Side-chain edits in a nanobody against a Bet v I/Major latex protein domain

The target was a Bet v I/Major latex protein domain-containing protein from Triticinae.

Target sequence: MASQLVESHRAGAEVHKGNDICKKKTIELLEELDLPKGLFPMDDIEEVGHNCESGFVWMLQKKKNEHMFNKLNQTVSYDTEVTAFVEKGKMKKVTGVKVEDLYSLVEVYVDESSANEVTIKTDNGLSDIHDAAVFAPGE

Starting nanobody, numbered sequentially along the chain: QVQLQESGGGLVQAGGSLRLSCKASGITFSEFDTTWYRQAPGKERELVALITKGGLPMTVDSVKGRFTISRDNVQNTVYLEMNNLKPEDTAVYYCNALNYKAGLDYWGQGTQVTVSS

Computed backbone of the complex, before any changes:
């Protein structure tokens, strides 16, 4: 099920399986990176991995998931495989995430000088800045 | 039947401001993603700003911090607020309304913005 890209980063990675631990580890990673904890509100995560050497992360689920971010009035979809390269305050080369099932999310970051603001960027060159609270857990 | 009418263009000095409007008839903007495009002489049409049907505004990097897209659902109008205008912003600006799932794609005729030094 996992793509060749995921398999190529699996060696040496921290890998967790099972929904409860995967949710916990995803939140811990987001917190470590200073990113909003509610960015990945997926309900049934089979596996999460993080290769610290490459910065590569992945999340696997059986079915596509959709979540309504009420403060944005937008639905964001998460595919069966979601991947990104991470660094402090940033996720880049994001795959598997779309706004309104149309605009592919490719980058999310927080500016060090404005930790309450999150920038999202789509693959068509559009971006916007939001209060981080719009991506808070439970939103 | 469906008509998008841009207005608010004109001649402005560098550093100045303009507010473009796109008023719709025959459709309701809250059911469409609305995009401002611009086309300078001899260049390809380029995306400038988009507001989703749900109200999420986005801009391209070249105008970020200077241009703001917004929507007034009561007036059925989408706006482009343009500040700190530069000569390179000179173009015809077009309003586009897209409902992807319904296969509906409407364009206005454009409004000229000319920024002089």

All structures and binding outcomes described here were computed, and none was measured.

Step 1. The edits L50I and K53P were made together in the binder's CDR2. L50 had rested against target Y103 and L126, while K53 only grazed target E100. Predicted binding was much weaker, and the starting design was kept. The variant could not be placed reliably on the target. Isoleucine branches closer to the backbone than leucine, and proline restricts a loop's shape, so either edit could have spoiled the fit.

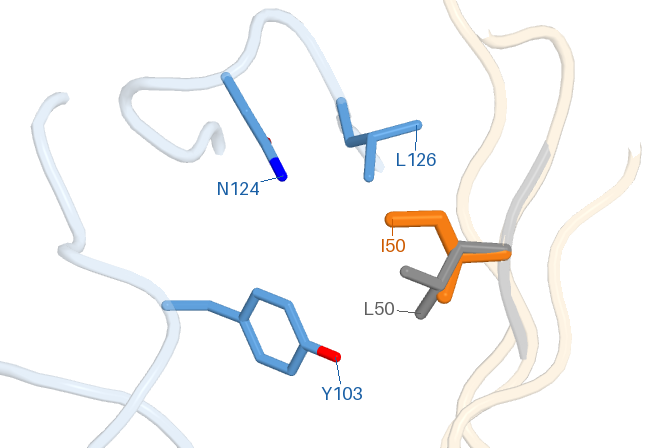
L50I overlaid on the earlier pose, with the old side chain gray, the new one orange, and target Y103, N124 and L126 blue. The close-ups each come from a single predicted structure, whose polar contacts are dashed; the text counts only contacts that most of the models share.

Step 2. F29L shrank a CDR1 residue that had no lasting contact with the target. The edit was predicted to be harmless but brought no gain, and it was not carried forward. The leucine also stayed off the target, which probably explained the tolerance. Elsewhere, binder L56 lost its packing against target H130 at no evident cost.

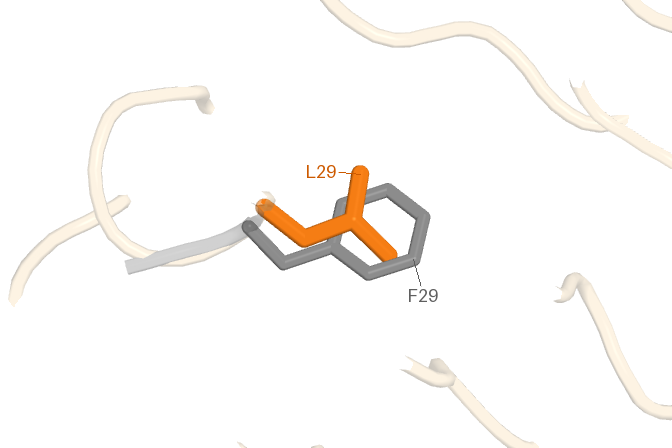
F29L, with no target residue near enough to be drawn.

Step 3. L56S was paired with Y100W. Binder L56, in CDR2, had lain against target Q74 and H130, and binder Y100, in CDR3, against target L102. The pair was predicted to be very harmful and was dropped. No dependable binding arrangement emerged. Serine may have removed needed nonpolar surface, or tryptophan may have been too bulky, but the effects could not be separated.

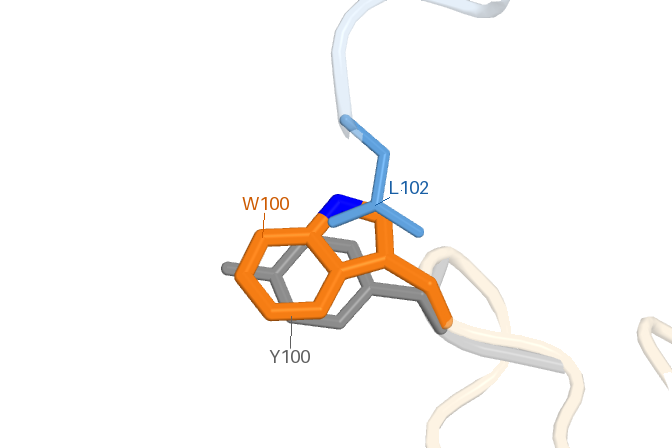
Y100W superimposed on the earlier pose, beside target L102.

Step 4. L98F and Y100H both altered CDR3, where L98 had made no regular target contact and Y100 had leaned on target L102. Predicted binding was stronger, and this variant became the best design so far. H100 preserved the contact with L102, and F98 brushed the same residue. A compact ring at 100 and an added ring at 98 may have suited this nonpolar side chain, though the small contact change did not show which edit mattered.

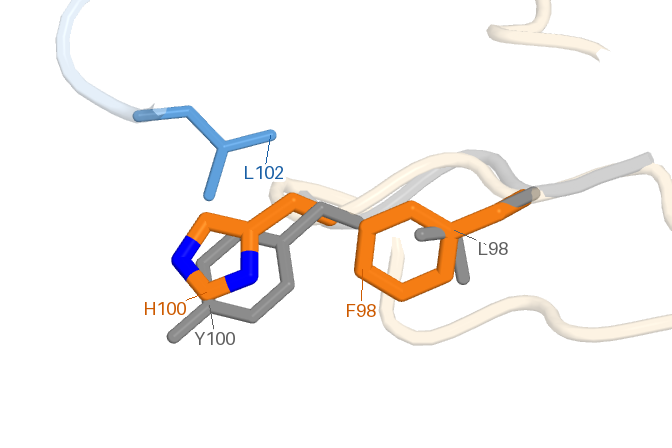
Y100H and L98F with target L102.

Step 5. L50Y replaced the CDR2 leucine that sat against target Y103 and L126. This edit alone made predicted binding far weaker, so leucine stayed. The modelled complex no longer had a well-defined arrangement. The space beside those target residues probably could not accommodate a longer, rigid ring with a polar tip.

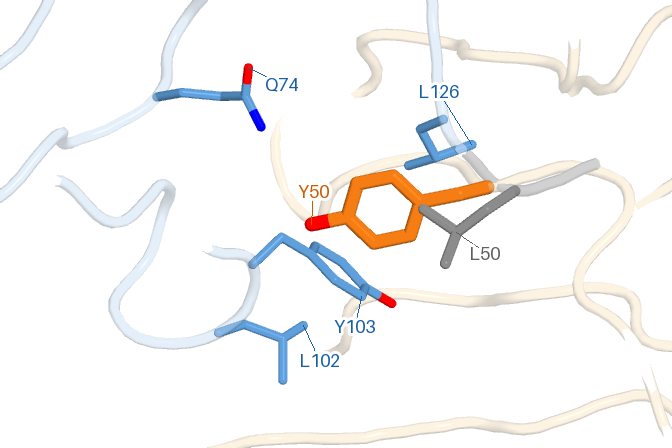
L50Y among target Q74, L102, Y103 and L126.

Step 6. L56I exchanged the CDR2 leucine lying against target Q74 for its isomer. The edit was predicted to be severely harmful and was discarded. The binder's position became uncertain. Since size and hydrophobicity were nearly unchanged, shape was the likely cause: a branch next to the backbone may have disturbed the packing or the loop itself.

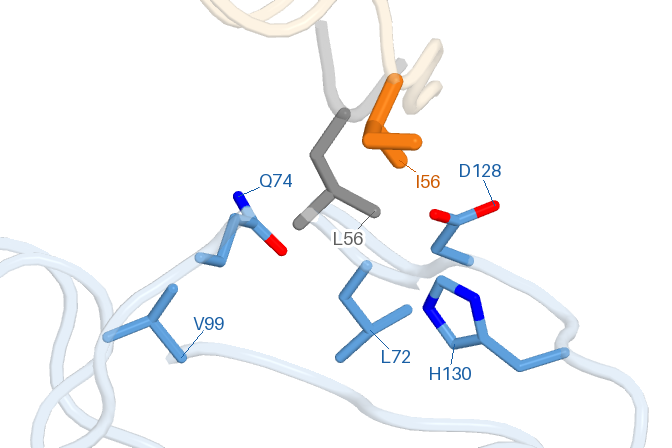
L56I with target L72, Q74, V99, D128 and H130.

Step 7. P57S changed a CDR2 proline in glancing contact with target D128. It was predicted to be helpful and joined L98F and Y100H in the best design so far. Serine touched D128 just as lightly, but neighbouring binder M58 gained packing against target T122. The benefit may therefore have been indirect, with a freer backbone letting this segment settle against the target strands.

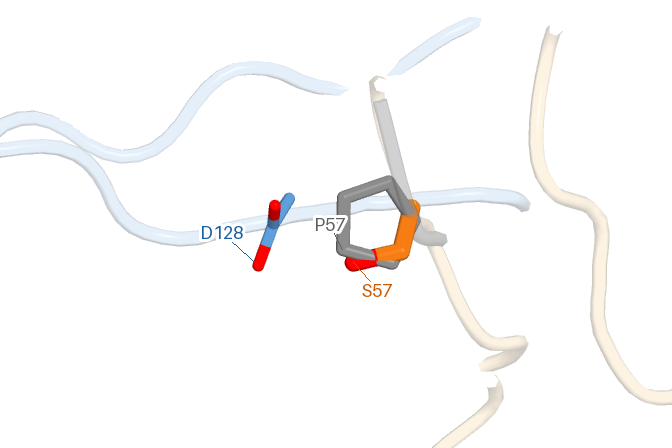
P57S next to target D128.

Step 8. L50I and T59I were combined in CDR2. L50 had contacted target Y103 and L126, and the backbone of T59 had hydrogen-bonded to that of target S127. Predicted binding fell sharply, and neither edit was kept. No trustworthy placement was found. Isoleucine at 59 could in principle have kept a backbone bond, and L50I had also featured in step 1, which cast suspicion on position 50 without isolating it.

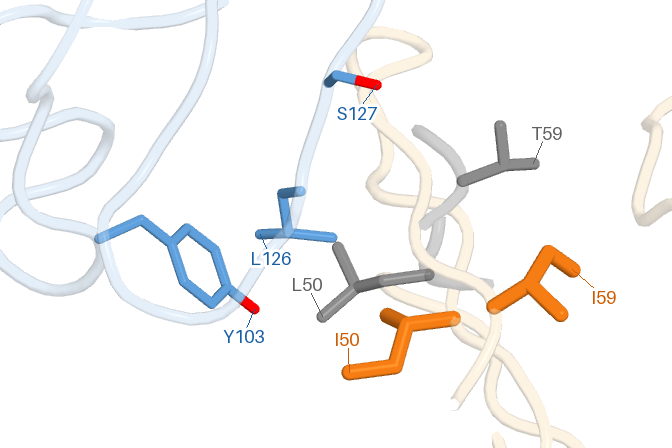
L50I and T59I with target Y103, L126 and S127.

Step 9. L56R and M58E put charges into CDR2. L56 had packed against target Q74, and M58 had stretched across target T122, L126, S127 and D128. The variant was predicted to bind much more weakly and was set aside. It adopted a different pose, in which R56 formed a salt bridge with target D20. E58 lay against target G18, D20 and I21 and hydrogen-bonded to the backbone of N19, D20 and I21, close to the like charge of D20. The original site probably favored uncharged side chains here, and the new polar contacts did not make up for leaving it.

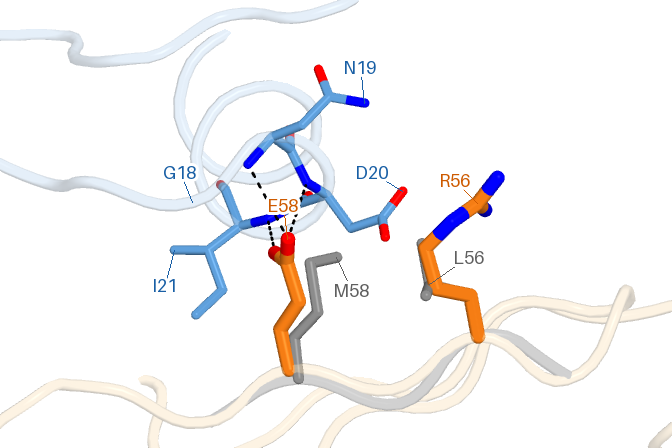
M58E and L56R near target G18, N19, D20 and I21, with the old binder overlaid on the new pose.

Step 10. D33Y enlarged a CDR1 aspartate that had both hydrogen-bonded to and packed against target Y103. The predicted effect was very harmful, and aspartate was retained. The variant had no convincing position on the target. A large ring likely crowded Y103 where a short polar group had fitted.

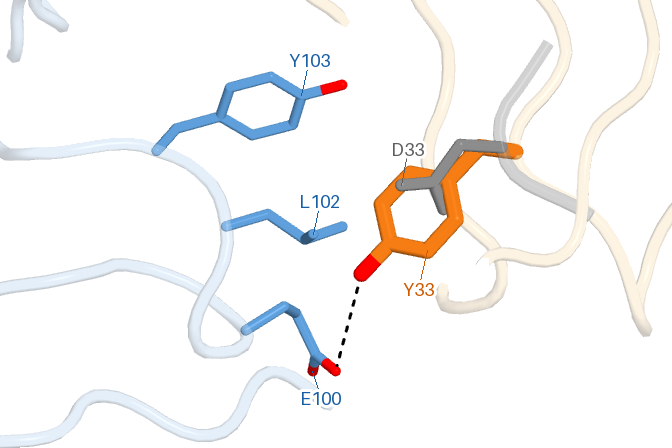
D33Y with target E100, L102 and Y103.

Step 11. D33S in CDR1 and L50Q in CDR2 changed residues that had both pressed on target Y103, with D33 also hydrogen-bonding to it and L50 reaching target L126. Predicted binding was far weaker, and the pair was rejected. Yet S33 and Q50 each hydrogen-bonded to Y103, and Q50 still met Y103 and L126. Binder T52 gained packing against Y103, and binder G54 a backbone hydrogen bond to target E100. These contacts did not readily explain the loss. Reduced packing at 33 or the cost of burying a polar amide at 50 may have contributed.

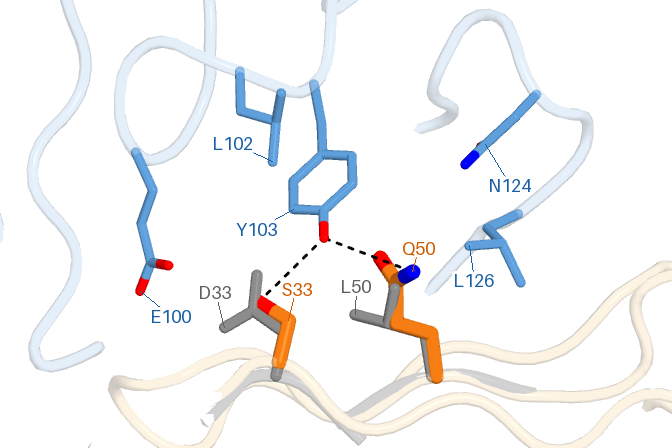
L50Q and D33S with target E100, L102, Y103, N124 and L126.

Step 12. T52D and G54R were introduced together in CDR2. T52 had hydrogen-bonded to target Q74, and the G54 backbone to target N73. The combination was predicted to be highly harmful and was not adopted. The modelled placement was too uncertain to yield contacts. Aspartate might have been repelled by nearby target E100, or arginine might have strained a loop shaped around glycine.

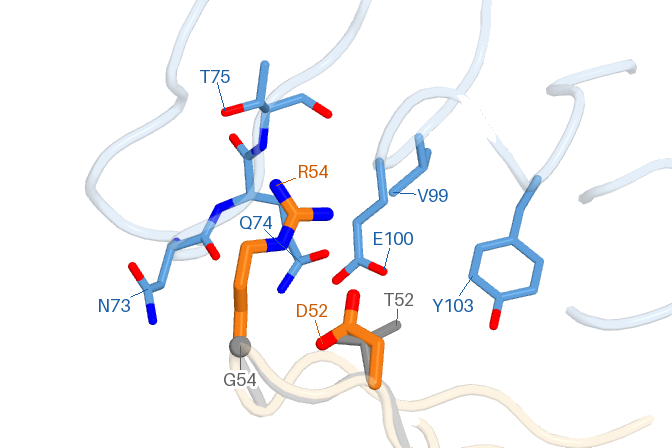
T52D and G54R laid over the earlier pose, with target N73, Q74, T75, V99, E100 and Y103.

Step 13. M58K replaced the CDR2 methionine spanning target T122, L126, S127 and D128. Predicted binding dropped steeply, so methionine remained. No reliable complex was obtained, despite the acidic D128 nearby. Lysine is similarly long and flexible, so the likely problem was burying a charge, a reading also consistent with the glutamate in step 9.

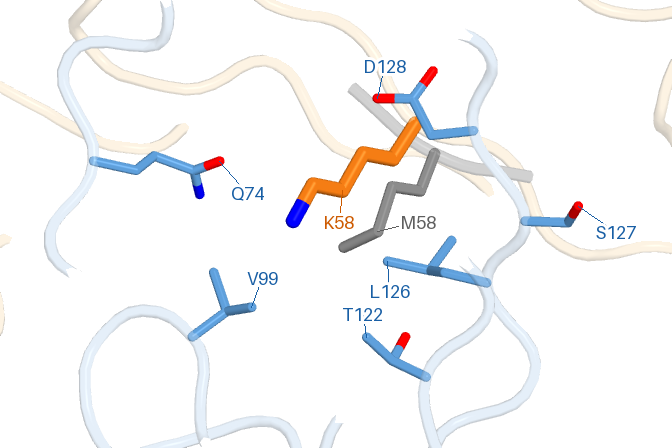
M58K with target Q74, V99, T122, L126, S127 and D128.

Step 14. G54R was made alone, at the CDR2 glycine whose backbone bonded to target N73. Predicted binding was stronger, and the edit entered the best design so far. R54 kept the backbone bond and added a salt bridge to target E100, the probable source of the gain. Binder T52 also gained packing against target Y103, and binder L56 against target L72. The loss in step 12 thus pointed to T52D, alone or in combination with the arginine.

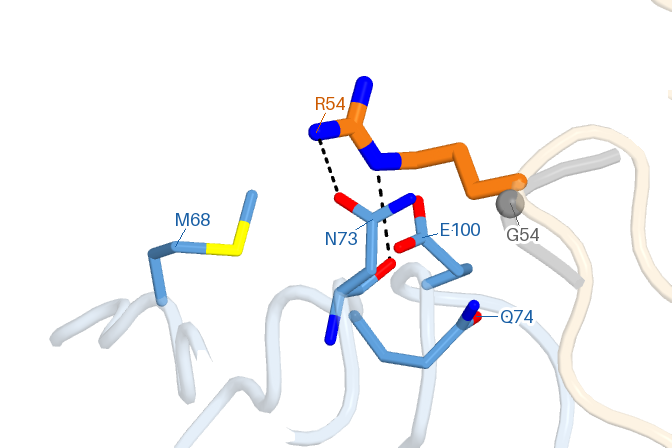
G54R with target M68, N73, Q74 and E100.

Step 15. L50Y was combined with R54V in CDR2. L50 had rested on target Y103 and L126, while R54 had bonded through its backbone to target N73 and paired with target E100. The edits were predicted to be very harmful, and both were dropped. The variant lacked a credible pose. Tyrosine at 50 had been enough to cause such a loss in step 5, so any further cost of removing the arginine's charge could not be judged.

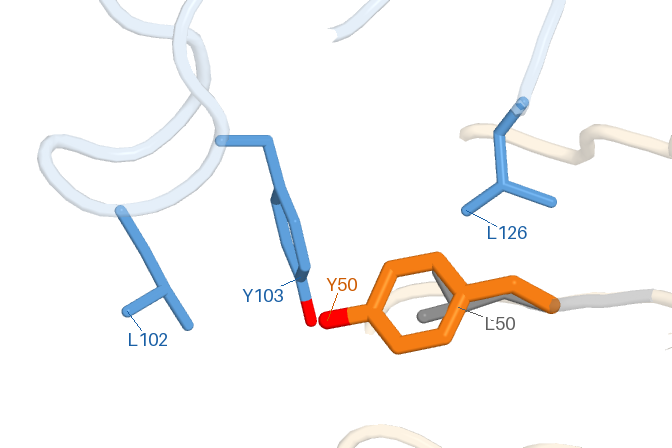
L50Y overlaid on the earlier pose, with target L102, Y103 and L126.

The best design overall came from step 14 and carried G54R, P57S, L98F and Y100H. Its predicted binding was far stronger than that of the starting nanobody, and its interface was modelled with confidence.

Final sequence: QVQLQESGGGLVQAGGSLRLSCKASGITFSEFDTTWYRQAPGKERELVALITKRGLSMTVDSVKGRFTISRDNVQNTVYLEMNNLKPEDTAVYYCNAFNHKAGLDYWGQGTQVTVSS

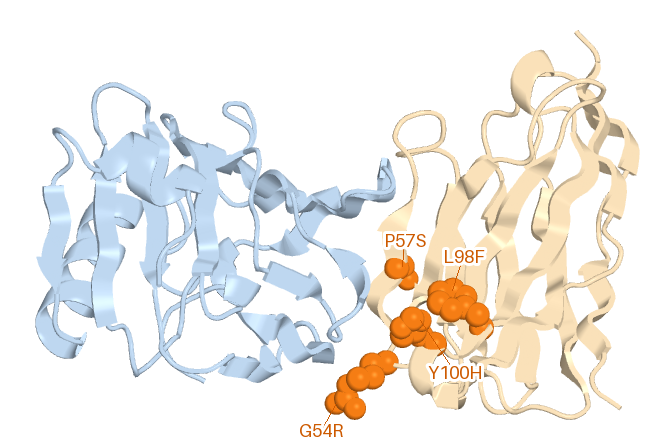
The whole final complex, with the target pale blue, the binder pale orange, and side chains that differ from the start as orange spheres.

The predictions favored a binder that covered the target's strands with closely fitted side chains, mostly from CDR2. Leucine suited position 50 against target Y103 and L126, leucine suited 56 against target L72 and Q74, and methionine suited 58 against target T122, L126 and S127. Framework L47 extended this surface to target N124 and L126. In CDR3, F98 and H100 were favored as a pair, both meeting target L102, with F98 also reaching Y103 in the final complex.

Around this packing, the predictions favored short polar residues at binder 33 and 52, bonding to target Y103 and Q74 respectively, along with arginine at 54 for target E100 and serine over proline at 57. Binder T59 paired its backbone with target S127. Framework D61 and K64, neither of which was edited, engaged target K121 and S127 respectively.

The clearest things to avoid were tyrosine at binder 33 or 50, isoleucine at 56 and lysine at 58. Isoleucine or glutamine at 50, aspartate at 52, serine or arginine at 56 and glutamate at 58 were also suspect, though seen only in paired edits. Overall, the predictions favored preserving the shape of the nonpolar contacts and adding charge where it could meet a partner without displacing them.